# Nanobody edits against ribosomal protein bL21

The target is the bacterial large ribosomal subunit protein bL21.

Target sequence: MYAIIEAKGFQFRVSPDDIIKIPYTEGKEGDKIRFDKVLFYHDGKKHVVGTPYIPGMYVEAEIVRHGREKKILVFRYIRRENMRRLKGHRQPFTEVKILKIAKEE

Starting nanobody, numbered sequentially along the chain: EVQLVESGGGLVQPGGSLRLSCAASGVTSSDNIMGWFRQAPGKGREFVATHLSEDGVYRTNYADSVKGRFTISRDNAGNSVYLQMNSLRAEDTAVYYCLFLAFDDDNPHGVSQYWGQGTQVTVSS

Predicted starting complex, target first:
């Protein structure tokens, strides 16, 4: 059983009890959050596809922690002057624990 | 990196048939969803059919409006999906878009979504 959700412009395949890393999302550790953009749901036998989202379906999650990715350097075409613009970059992220996949009545 | 190339659209009379094709290139995804959506003028994009490939098992789903008339299938060798459309009606007139949801082989939660450019299907007398 899993759903595909859209969060912050990205898609994630999620099941209950998964811990996933998504782009930074406001909230404190322990806060409940709801993803209401559900593209796809599979119950183990049949699947449902949204147009573009499945009406009334949502995924509830709990914020576990926030962090930043390790430093990376981005290179595409390097010149001496462009090296000053290619500084380290650490993307902020939020880890969430998937609690349930549900549908509003 | 992944490119979807749709083909097979055209003009057809009511009751006729068309076969749409969507070829994915640059993909290295073992488990994925491929499917078709359509958009008629002045309307939102609408689900038509999907083909789920997961752990060597294939599953299909269809919109009620096309059940019994449309059949989605895949080739065995590649990442191509087909939509056989029979008993076409004027209401099937739309731009048909290929969807590819690629499950990441290395990250079990990663999914990448790709859309084709669309192919026009016109059902008219």
């Amino acid at each position: 059983m899993y759903a595909i959700i859209e969060a912050k412009g990205f898609q994630f395949r999620v099941s209950p009890d998964d811990i996933i890393k998504i782009p930074y999302t406001e909230g404190k550790e322990g806060d409940k959050i709801r993803f209401d953009k559900v593209l796809f749901y599979h119950d183990g036998k049949k699947h449902v596809v949204g147009t573009p989202y499945i009406p009334g379906m949502y995924v509830e999650a709990e914020i576990v922690r926030h962090g930043r990715e390790k430093k990376i350097l981005v290179f595409r075409y390097i010149r001496r002057e462009n090296m000053r613009r290619l500084k380290g970059h650490r993307q902020p992220f939020t880890e969430v624990k998937i609690l349930k996949i549900a549908k509003e009545e | 990196e992944v490119q979807l190339v749709e083909s097979g659209g055209g003009l057809v009379q009511p009751g006729g048939s068309l076969r749409l094709s969507c070829a994915a290139s640059g993909v290295t995804s073992s488990d994925n969803i491929m499917g078709w959506f359509r958009q008629a003028p002045g309307k939102g994009r609408e689900f038509v059919a999907t083909h789920l490939s997961e752990d060597g098992v294939y599953r299909t789903n269809y919109a009620d409006s096309v059940k019994g008339r449309f059949t989605i299938s895949r080739d065995n060798a590649g990442n191509s999906v087909y939509l056989q459309m029979n008993s076409l009606r004027a209401e099937d007139t739309a731009v048909y878009y290929c969807l590819f949801l690629a499950f990441d082989d290395d990250n079990p939660h990663g999914v990448s979504q790709y859309w084709g450019q669309g192919t026009q299907v016109t059902v008219s007398s």

All structures and changes in binding described here are computed, not measured.

## Pro108Trp and Val111Asp

Applied to the parent sequence (the best design so far, here the starting nanobody), Pro108Trp with Val111Asp is predicted to disfavor binding strongly. In CDR3, the backbone of Pro108 hydrogen-bonds to target Arg13, while Val111 pairs its backbone with target Gln11 and rests against Ile4, Phe12 and Arg13. The mutant has no reliable pose. Burying a carboxylate in the valine's place is probably costly, although the tryptophan may also contribute.

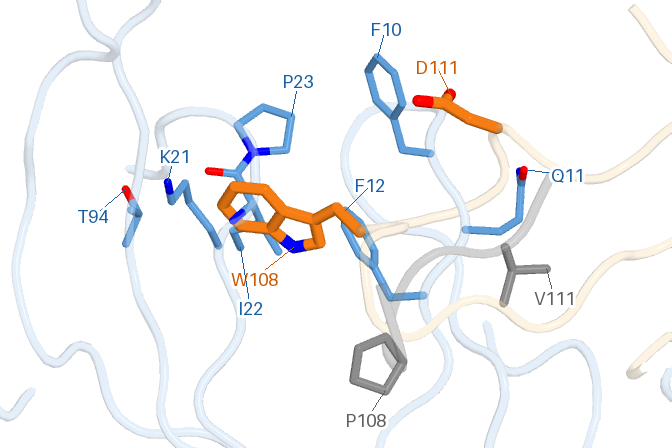
Pro108Trp and Val111Asp laid onto the parent pose near target Gln11, Phe12 and Ile22, with old side chains gray, new ones orange and target residues blue. Each close-up shows one of several predicted models, with close polar atoms joined by dashes; some don't hold up in repeat predictions, and the text doesn't count them.

## His109Arg and Gln113Leu

Scored against the parent sequence, the His109Arg/Gln113Leu mutant has far worse predicted binding. His109 of CDR3 pairs its backbone with target Arg13, hydrogen-bonds to Asp18 and touches Ile20; the binder's Gln113 lies against target Gln11. The model cannot place the mutant with confidence. Arginine may fit the histidine's niche poorly, and leucine removes a polar group, but their effects cannot be separated.

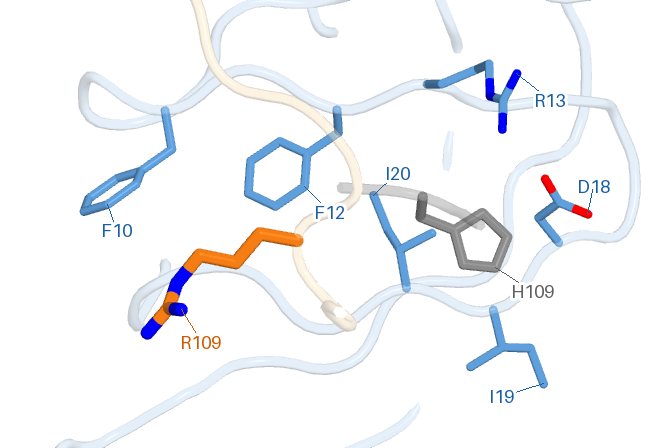
His109Arg laid onto the parent pose beside target Arg13, Asp18 and Ile20.

## Phe103Leu

Against the parent sequence, the Phe103Leu mutant loses heavily on predicted affinity. The ring of Phe103, in CDR3, sits against target Tyr2, Ile4 and Arg13, and with leucine no dependable complex emerges. Hydrophobicity alone thus seems insufficient: this surface probably needs the size and flat face of the ring.

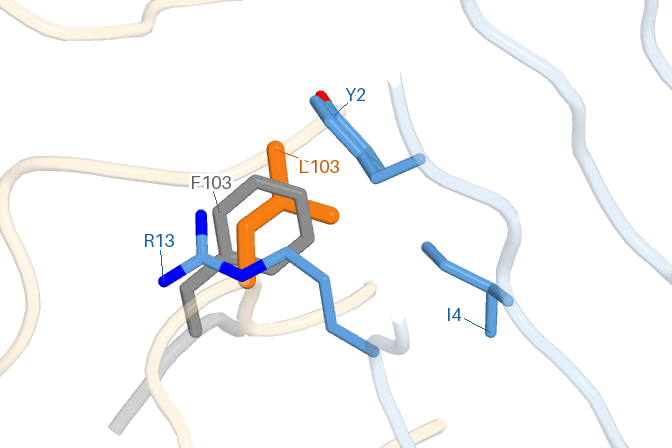
Phe103Leu laid onto the parent pose beside target Tyr2, Ile4 and Arg13.

## Ile33Leu

The Ile33Leu mutant is predicted to be a stronger binder than the parent sequence. This CDR1 residue contacts target Phe40 both before and after the edit, so the contacts do not explain the gain. Leucine branches farther from the backbone and may simply fit the aromatic ring better. The mutant becomes the parent sequence.

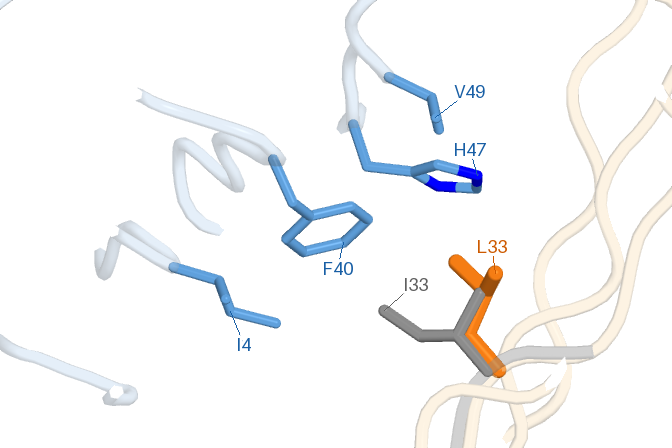
Ile33Leu among target Ile4, Phe40, His47 and Val49.

## Leu101Ala and Phe103Tyr

With Leu101Ala and Phe103Tyr, the complex is expected to form far less readily. In the parent's CDR3, Leu101 only grazes target Ile4, while Phe103 lies against Ile4 and Arg13. No trustworthy pose is found for the mutant. The added hydroxyl may be hard to accommodate, or alanine may leave the loop unsupported.

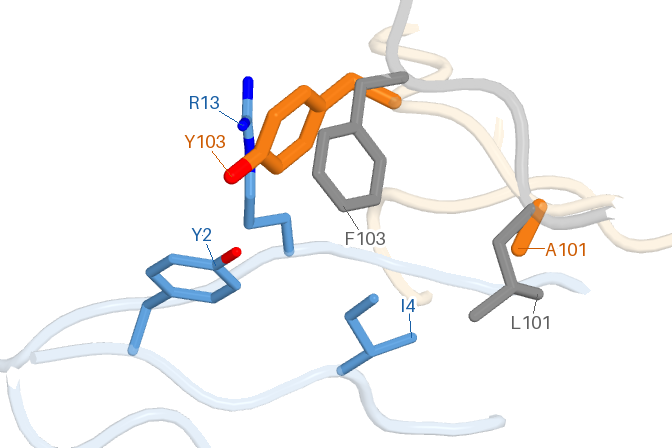
Leu101Ala and Phe103Tyr laid onto the parent pose near target Tyr2, Ile4 and Arg13.

## Leu33Tyr

Leu33Tyr greatly weakens predicted binding to the target. The leucine nestles against target Phe40, whereas the tyrosine mutant cannot be placed reliably. Although aromatic rings often pair well, this site appears to lack room for a large, rigid side chain with a polar tip.

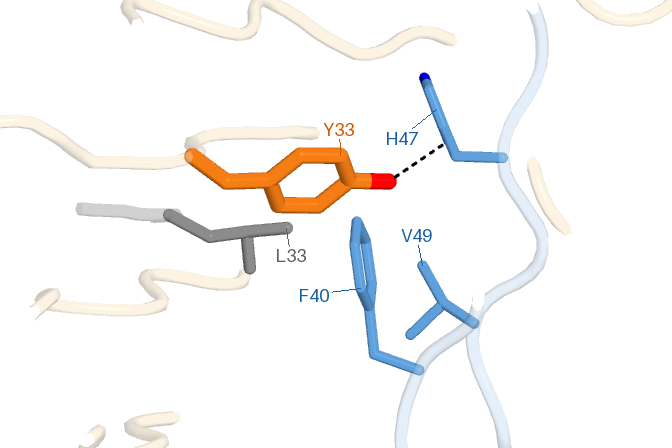
Leu33Tyr near target Phe40, His47 and Val49.

## Leu101Ile and Val111Leu

Applied to the parent sequence, Leu101Ile with Val111Leu strongly disfavors binding in the model. The nanobody shifts, and its residue 101 moves from the edge of target Ile4 onto Val49. Leu111 keeps target Ile4 and a backbone bond to Gln11, but trades Arg13 for Leu39 and Phe40. The binder's Phe103 also leaves Arg13, and its Arg59 loses target Lys45. These modest changes of shape apparently upset the fit, and the new contacts do not compensate.

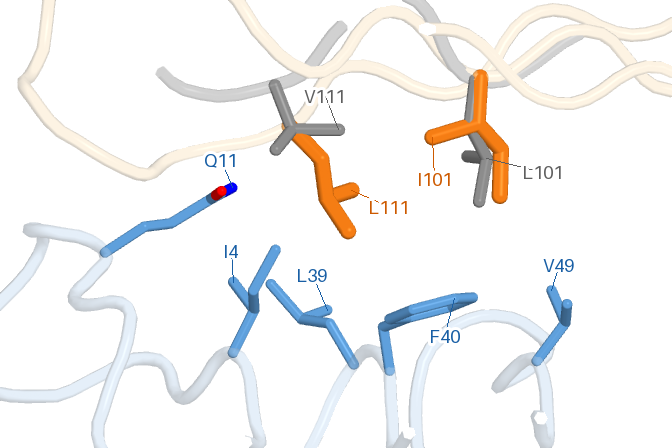
Leu101Ile and Val111Leu near target Ile4, Gln11, Leu39, Phe40 and Val49, with the old binder laid onto the new pose.

## Tyr58Asp and Arg59Asp

The Tyr58Asp/Arg59Asp mutant is judged to have better predicted binding than the parent sequence. Both edits lie in CDR2, where position 58 makes no lasting target contact in either form. Arg59 contacts target Lys45 and bonds to its backbone; Asp59 instead settles against target His47, hydrogen-bonding to its backbone and side chain. The binder's Leu33 also gains target His47 and Val49. A short acid plausibly suits this lysine-rich stretch better than arginine, though neither edit is tested alone. Both are carried forward.

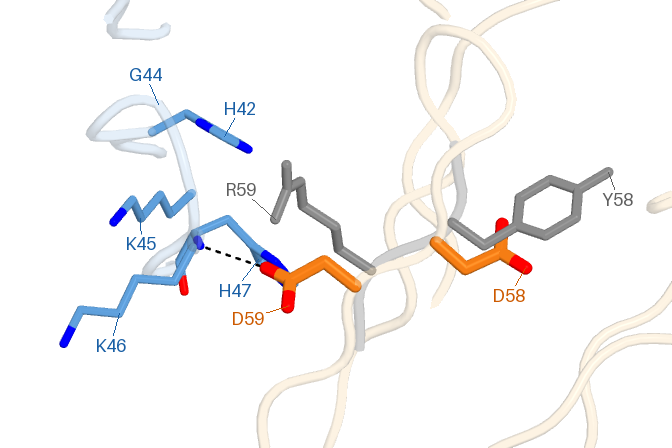
Tyr58Asp and Arg59Asp beside target His42, Lys45, Lys46 and His47.

## Leu33Gly and Leu52Gly

Against the parent sequence, the Leu33Gly/Leu52Gly mutant loses on computed affinity by a wide margin. Leu33 in CDR1 and Leu52 in CDR2 together cover target Phe40 and His47, with Leu33 extending to Val49. The mutant has no well-defined pose, presumably because the glycines remove this nonpolar cover and loosen the backbone.

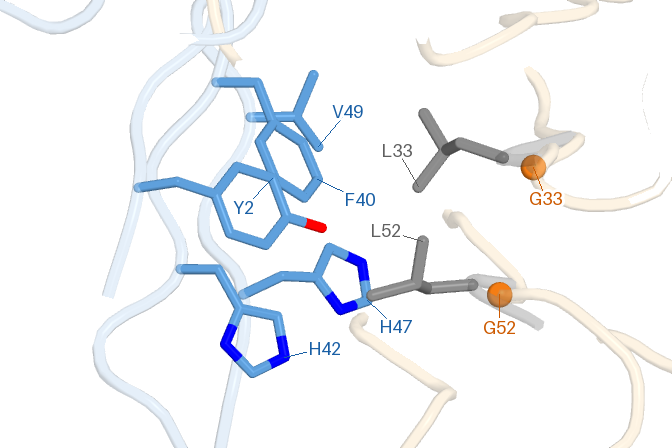
Leu33Gly and Leu52Gly laid onto the parent pose near target Phe40, His47 and Val49.

## Asp104Pro

The Asp104Pro mutant is predicted to be a weaker binder than the parent sequence. Either residue merely brushes target Arg13, so the effect may be indirect, with proline reshaping CDR3. The backbones of binder Asn107 and Gly110 gain hydrogen bonds to Arg13, while binder Phe103 loses target Tyr2, Leu33 loses target Val49, and Glu54 loses its salt bridge to Arg13. No single change clearly accounts for the result.

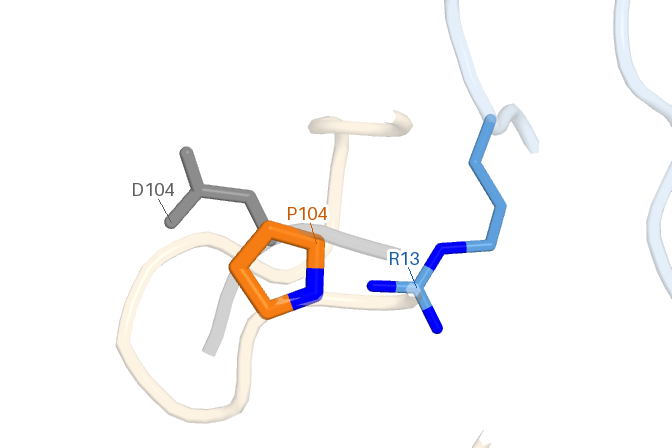
Asp104Pro beside target Arg13.

## Leu52Arg and Asp59Glu

Upon Leu52Arg and Asp59Glu, the complex is predicted to form less readily. Within CDR2, Arg52 gives up the leucine's contacts with target Phe40 and His47 and sits near the like charge of target Arg13. Glu59 retains none of the aspartate's bonds to His47. The pose shifts, pulling binder Leu33 off its partners and bringing framework Arg45 onto target Val49 and Thr51. Charge repulsion and an overlong acid are both plausible causes.

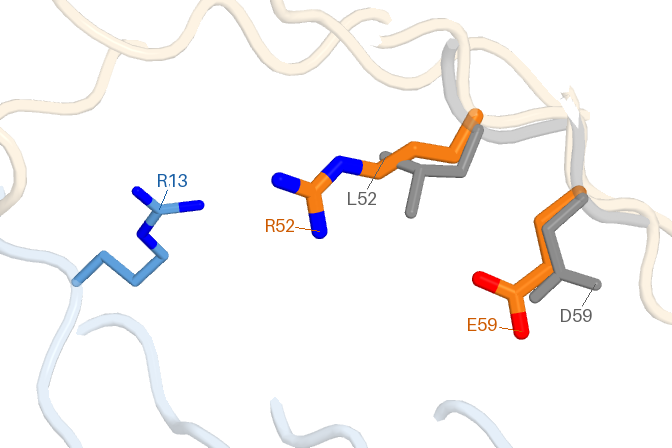
Leu52Arg and Asp59Glu with target Arg13, the old binder laid onto the new pose.

## Gly110Leu and Gln113Lys

Gly110Leu with Gln113Lys strengthens predicted binding to the target. Gly110 has no steady partner, whereas leucine gives CDR3 a nonpolar contact with target Phe12. Gln113 by now only skims target Gln11 and Leu39, but lysine lies firmly against Gln11. The binder's Val111 also regains its backbone pairing with Gln11. The edits may steady the loop along this target strand, though their shares are unknown. Both enter the parent sequence.

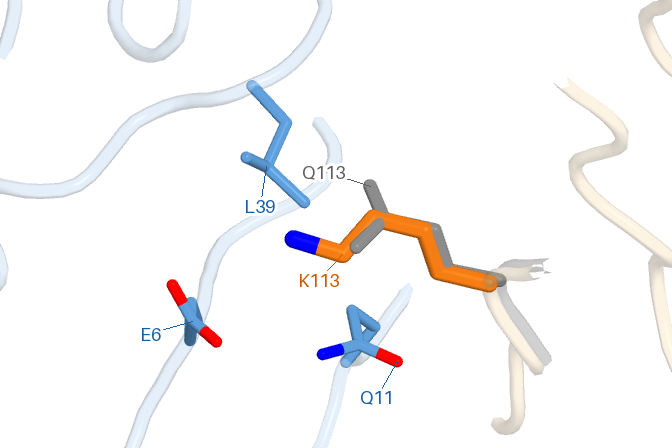
Gln113Lys near target Glu6, Gln11 and Leu39.

## Glu54Tyr and Pro108Thr

Applied to the parent sequence, Glu54Tyr with Pro108Thr is expected to disfavor binding sharply. Glu54 in CDR2 hydrogen-bonds to target Tyr2 and forms a salt bridge with Arg13, which also bonds to the backbone of binder Pro108. The mutant's placement is uncertain. Tyrosine may crowd the acid's site, or threonine may relax a CDR3 shape that proline maintains.

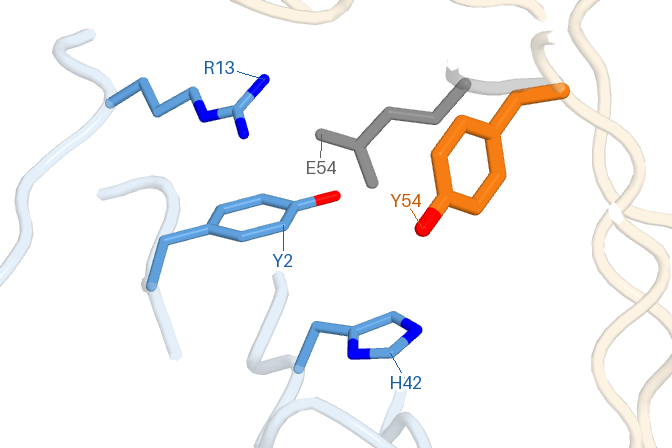
Glu54Tyr near target Tyr2, Arg13 and His42.

## Thr50Asp and Leu110Trp

Scored against the parent sequence, the Thr50Asp/Leu110Trp mutant has roughly equivalent predicted binding. In CDR2, Asp50 keeps the threonine's hydrogen bond to target His47 but loses Val49. Trp110 retains target Phe12, reaches Leu73 and Val74, and bonds to the backbone of Val74. Around His47, binder Asn61 gains a hydrogen bond, while Leu33 loses contact and Asp59 loses its bond to the backbone. Gains and losses may cancel, and the parent is retained.

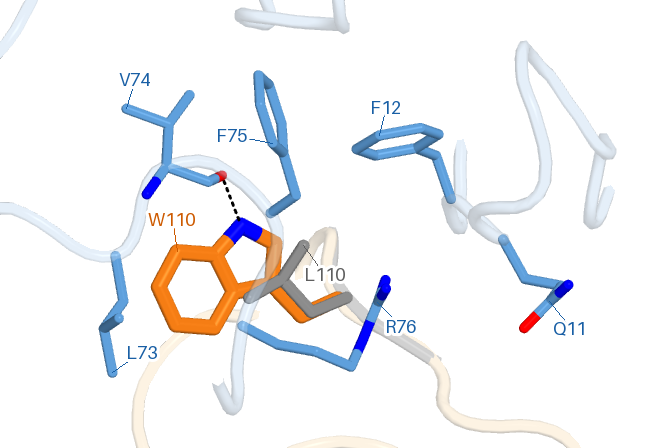
Leu110Trp beside target Phe12, Leu73 and Val74.

## Val111Thr and Ser112Asp

Against the parent sequence, the Val111Thr/Ser112Asp mutant falls far behind on predicted affinity. In CDR3, Val111 sits against target Ile4, Gln11 and Arg13, while Ser112 only grazes Gln11. No credible pose results. Threonine preserves the valine's shape but brings a hydroxyl to nonpolar Ile4, which is probably unfavorable; the neighboring new charge could matter too.

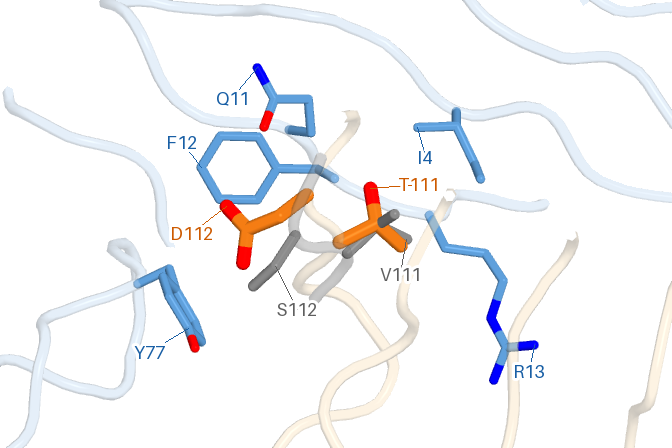
Val111Thr and Ser112Asp near target Ile4, Gln11, Phe12 and Arg13.

## Leu33Ile and Glu54Asp

The Leu33Ile/Glu54Asp mutant is a weaker binder than the parent sequence in the prediction. Ile33 keeps target Phe40 but not His47 or Val49, and binder Leu52 slides from target His47 to His42. The shorter Asp54 loses the salt bridge to target Arg13 and scarcely reaches Tyr2. The result fits the earlier preference for leucine at position 33, but this pair alone cannot assign the loss.

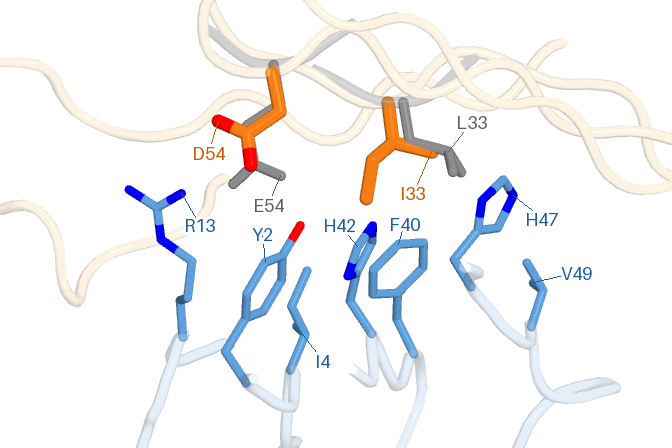
Leu33Ile and Glu54Asp near target Tyr2, Arg13, Phe40, His47 and Val49.

## Leu33Arg

Upon Leu33Arg, the modelled complex forms much less readily. Arginine abandons the leucine's patch on target Phe40, His47 and Val49, hydrogen-bonding to Tyr2 and approaching the positive charge of Arg13. The binder's Leu52 also loses target Phe40, and framework Phe37 loses target Val49. The new bond seems a poor exchange for lost packing and likely repulsion.

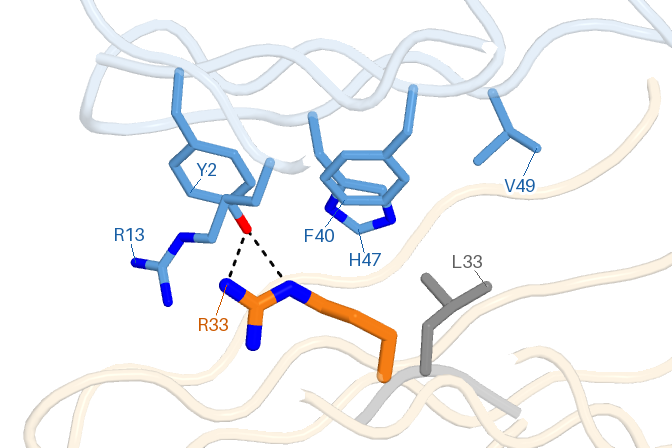
Leu33Arg among target Tyr2, Arg13, Phe40, His47 and Val49.

## Thr50Leu and Lys113Arg

Thr50Leu with Lys113Arg is predicted to weaken binding to the target severely. Leu50 keeps target Val49 and adds Phe40, but cannot make the threonine's hydrogen bond to His47. Meanwhile, binder Leu33 loses His47 and Val49, and Leu52 loses Phe40. Arg113 stays against target Gln11 and adds a salt bridge to Glu6. The disruption clusters around position 50, which suggests crowding by leucine without isolating it.

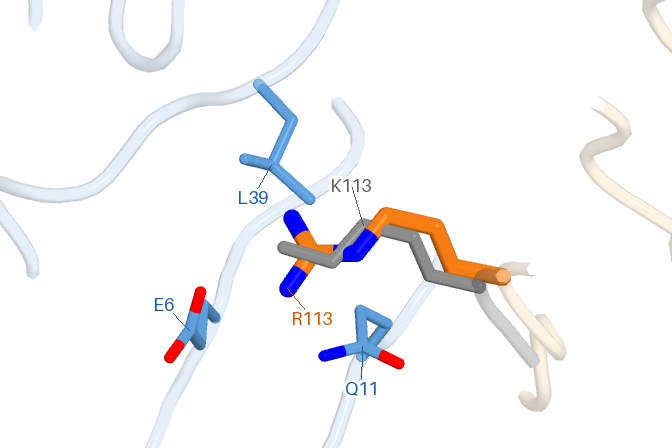
Lys113Arg near target Glu6, Gln11 and Leu39.

## Glu54Asp

Applied to the parent sequence, Glu54Asp is approximately neutral for predicted binding. Aspartate keeps the hydrogen bond to target Tyr2 while giving up the packing against it and the salt bridge to Arg13. That bridge therefore appears dispensable, and the loss with Leu33Ile/Glu54Asp more likely reflects the isoleucine. The parent keeps Glu54.

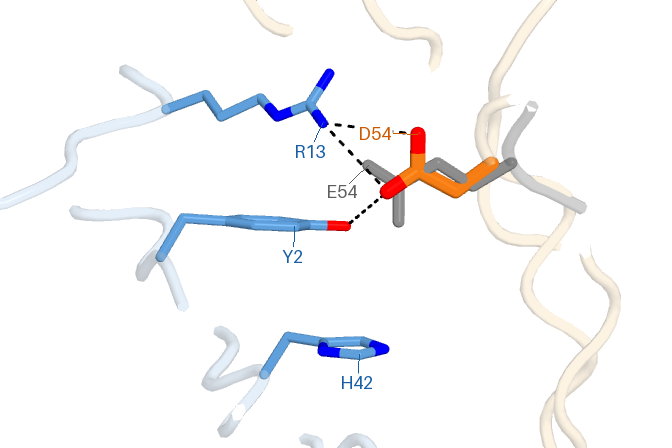
Glu54Asp near target Tyr2, Arg13 and His42.

## The resulting design and the target's preferences

The best design carries Ile33Leu, Tyr58Asp, Arg59Asp, Gly110Leu and Gln113Lys. It is predicted to bind far better than the starting nanobody, with a confidently modelled interface.

Final sequence: EVQLVESGGGLVQPGGSLRLSCAASGVTSSDNLMGWFRQAPGKGREFVATHLSEDGVDDTNYADSVKGRFTISRDNAGNSVYLQMNSLRAEDTAVYYCLFLAFDDDNPHLVSKYWGQGTQVTVSS

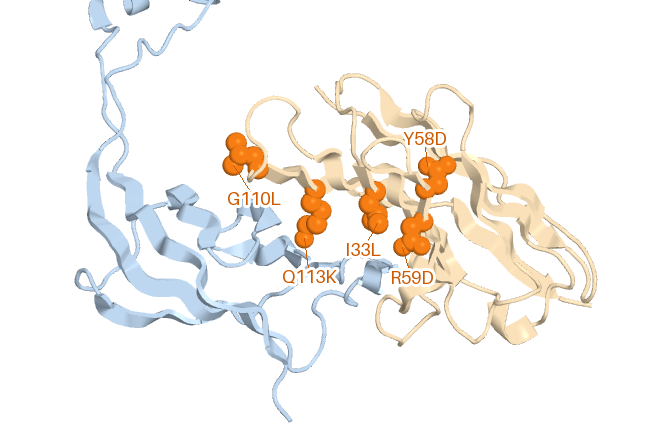
The whole final complex, with the target pale blue, the binder pale orange and side chains that differ from the start as orange spheres.

Along target Gln11 to Arg13 and nearby Ile4, the predictions favor a CDR3 that pairs with the target backbone through His109 and Val111 and lays Phe103 against Ile4 and Arg13. They also favor, as a pair, Leu110 on target Phe12 and Lys113 on target Gln11. Leucine at binder position 103 is strongly disfavored, as is every mutant altering positions 101, 108, 109 or 111, although those edits all come in pairs.

Around target Phe40, His47 and Val49, the predictions favor leucines at binder positions 33 and 52, supported by framework Phe37 and Asn61. Small hydrogen-bonding side chains, Thr50 and Asp59, suit target His47, and either acid at binder position 54 serves target Tyr2. The models argue against bulk or charge at position 33, stripping the leucines to glycine, proline at position 104 and positive charge near target Arg13. Throughout, they reward preserving the close fit of both patches more than adding an isolated salt bridge or hydrogen bond.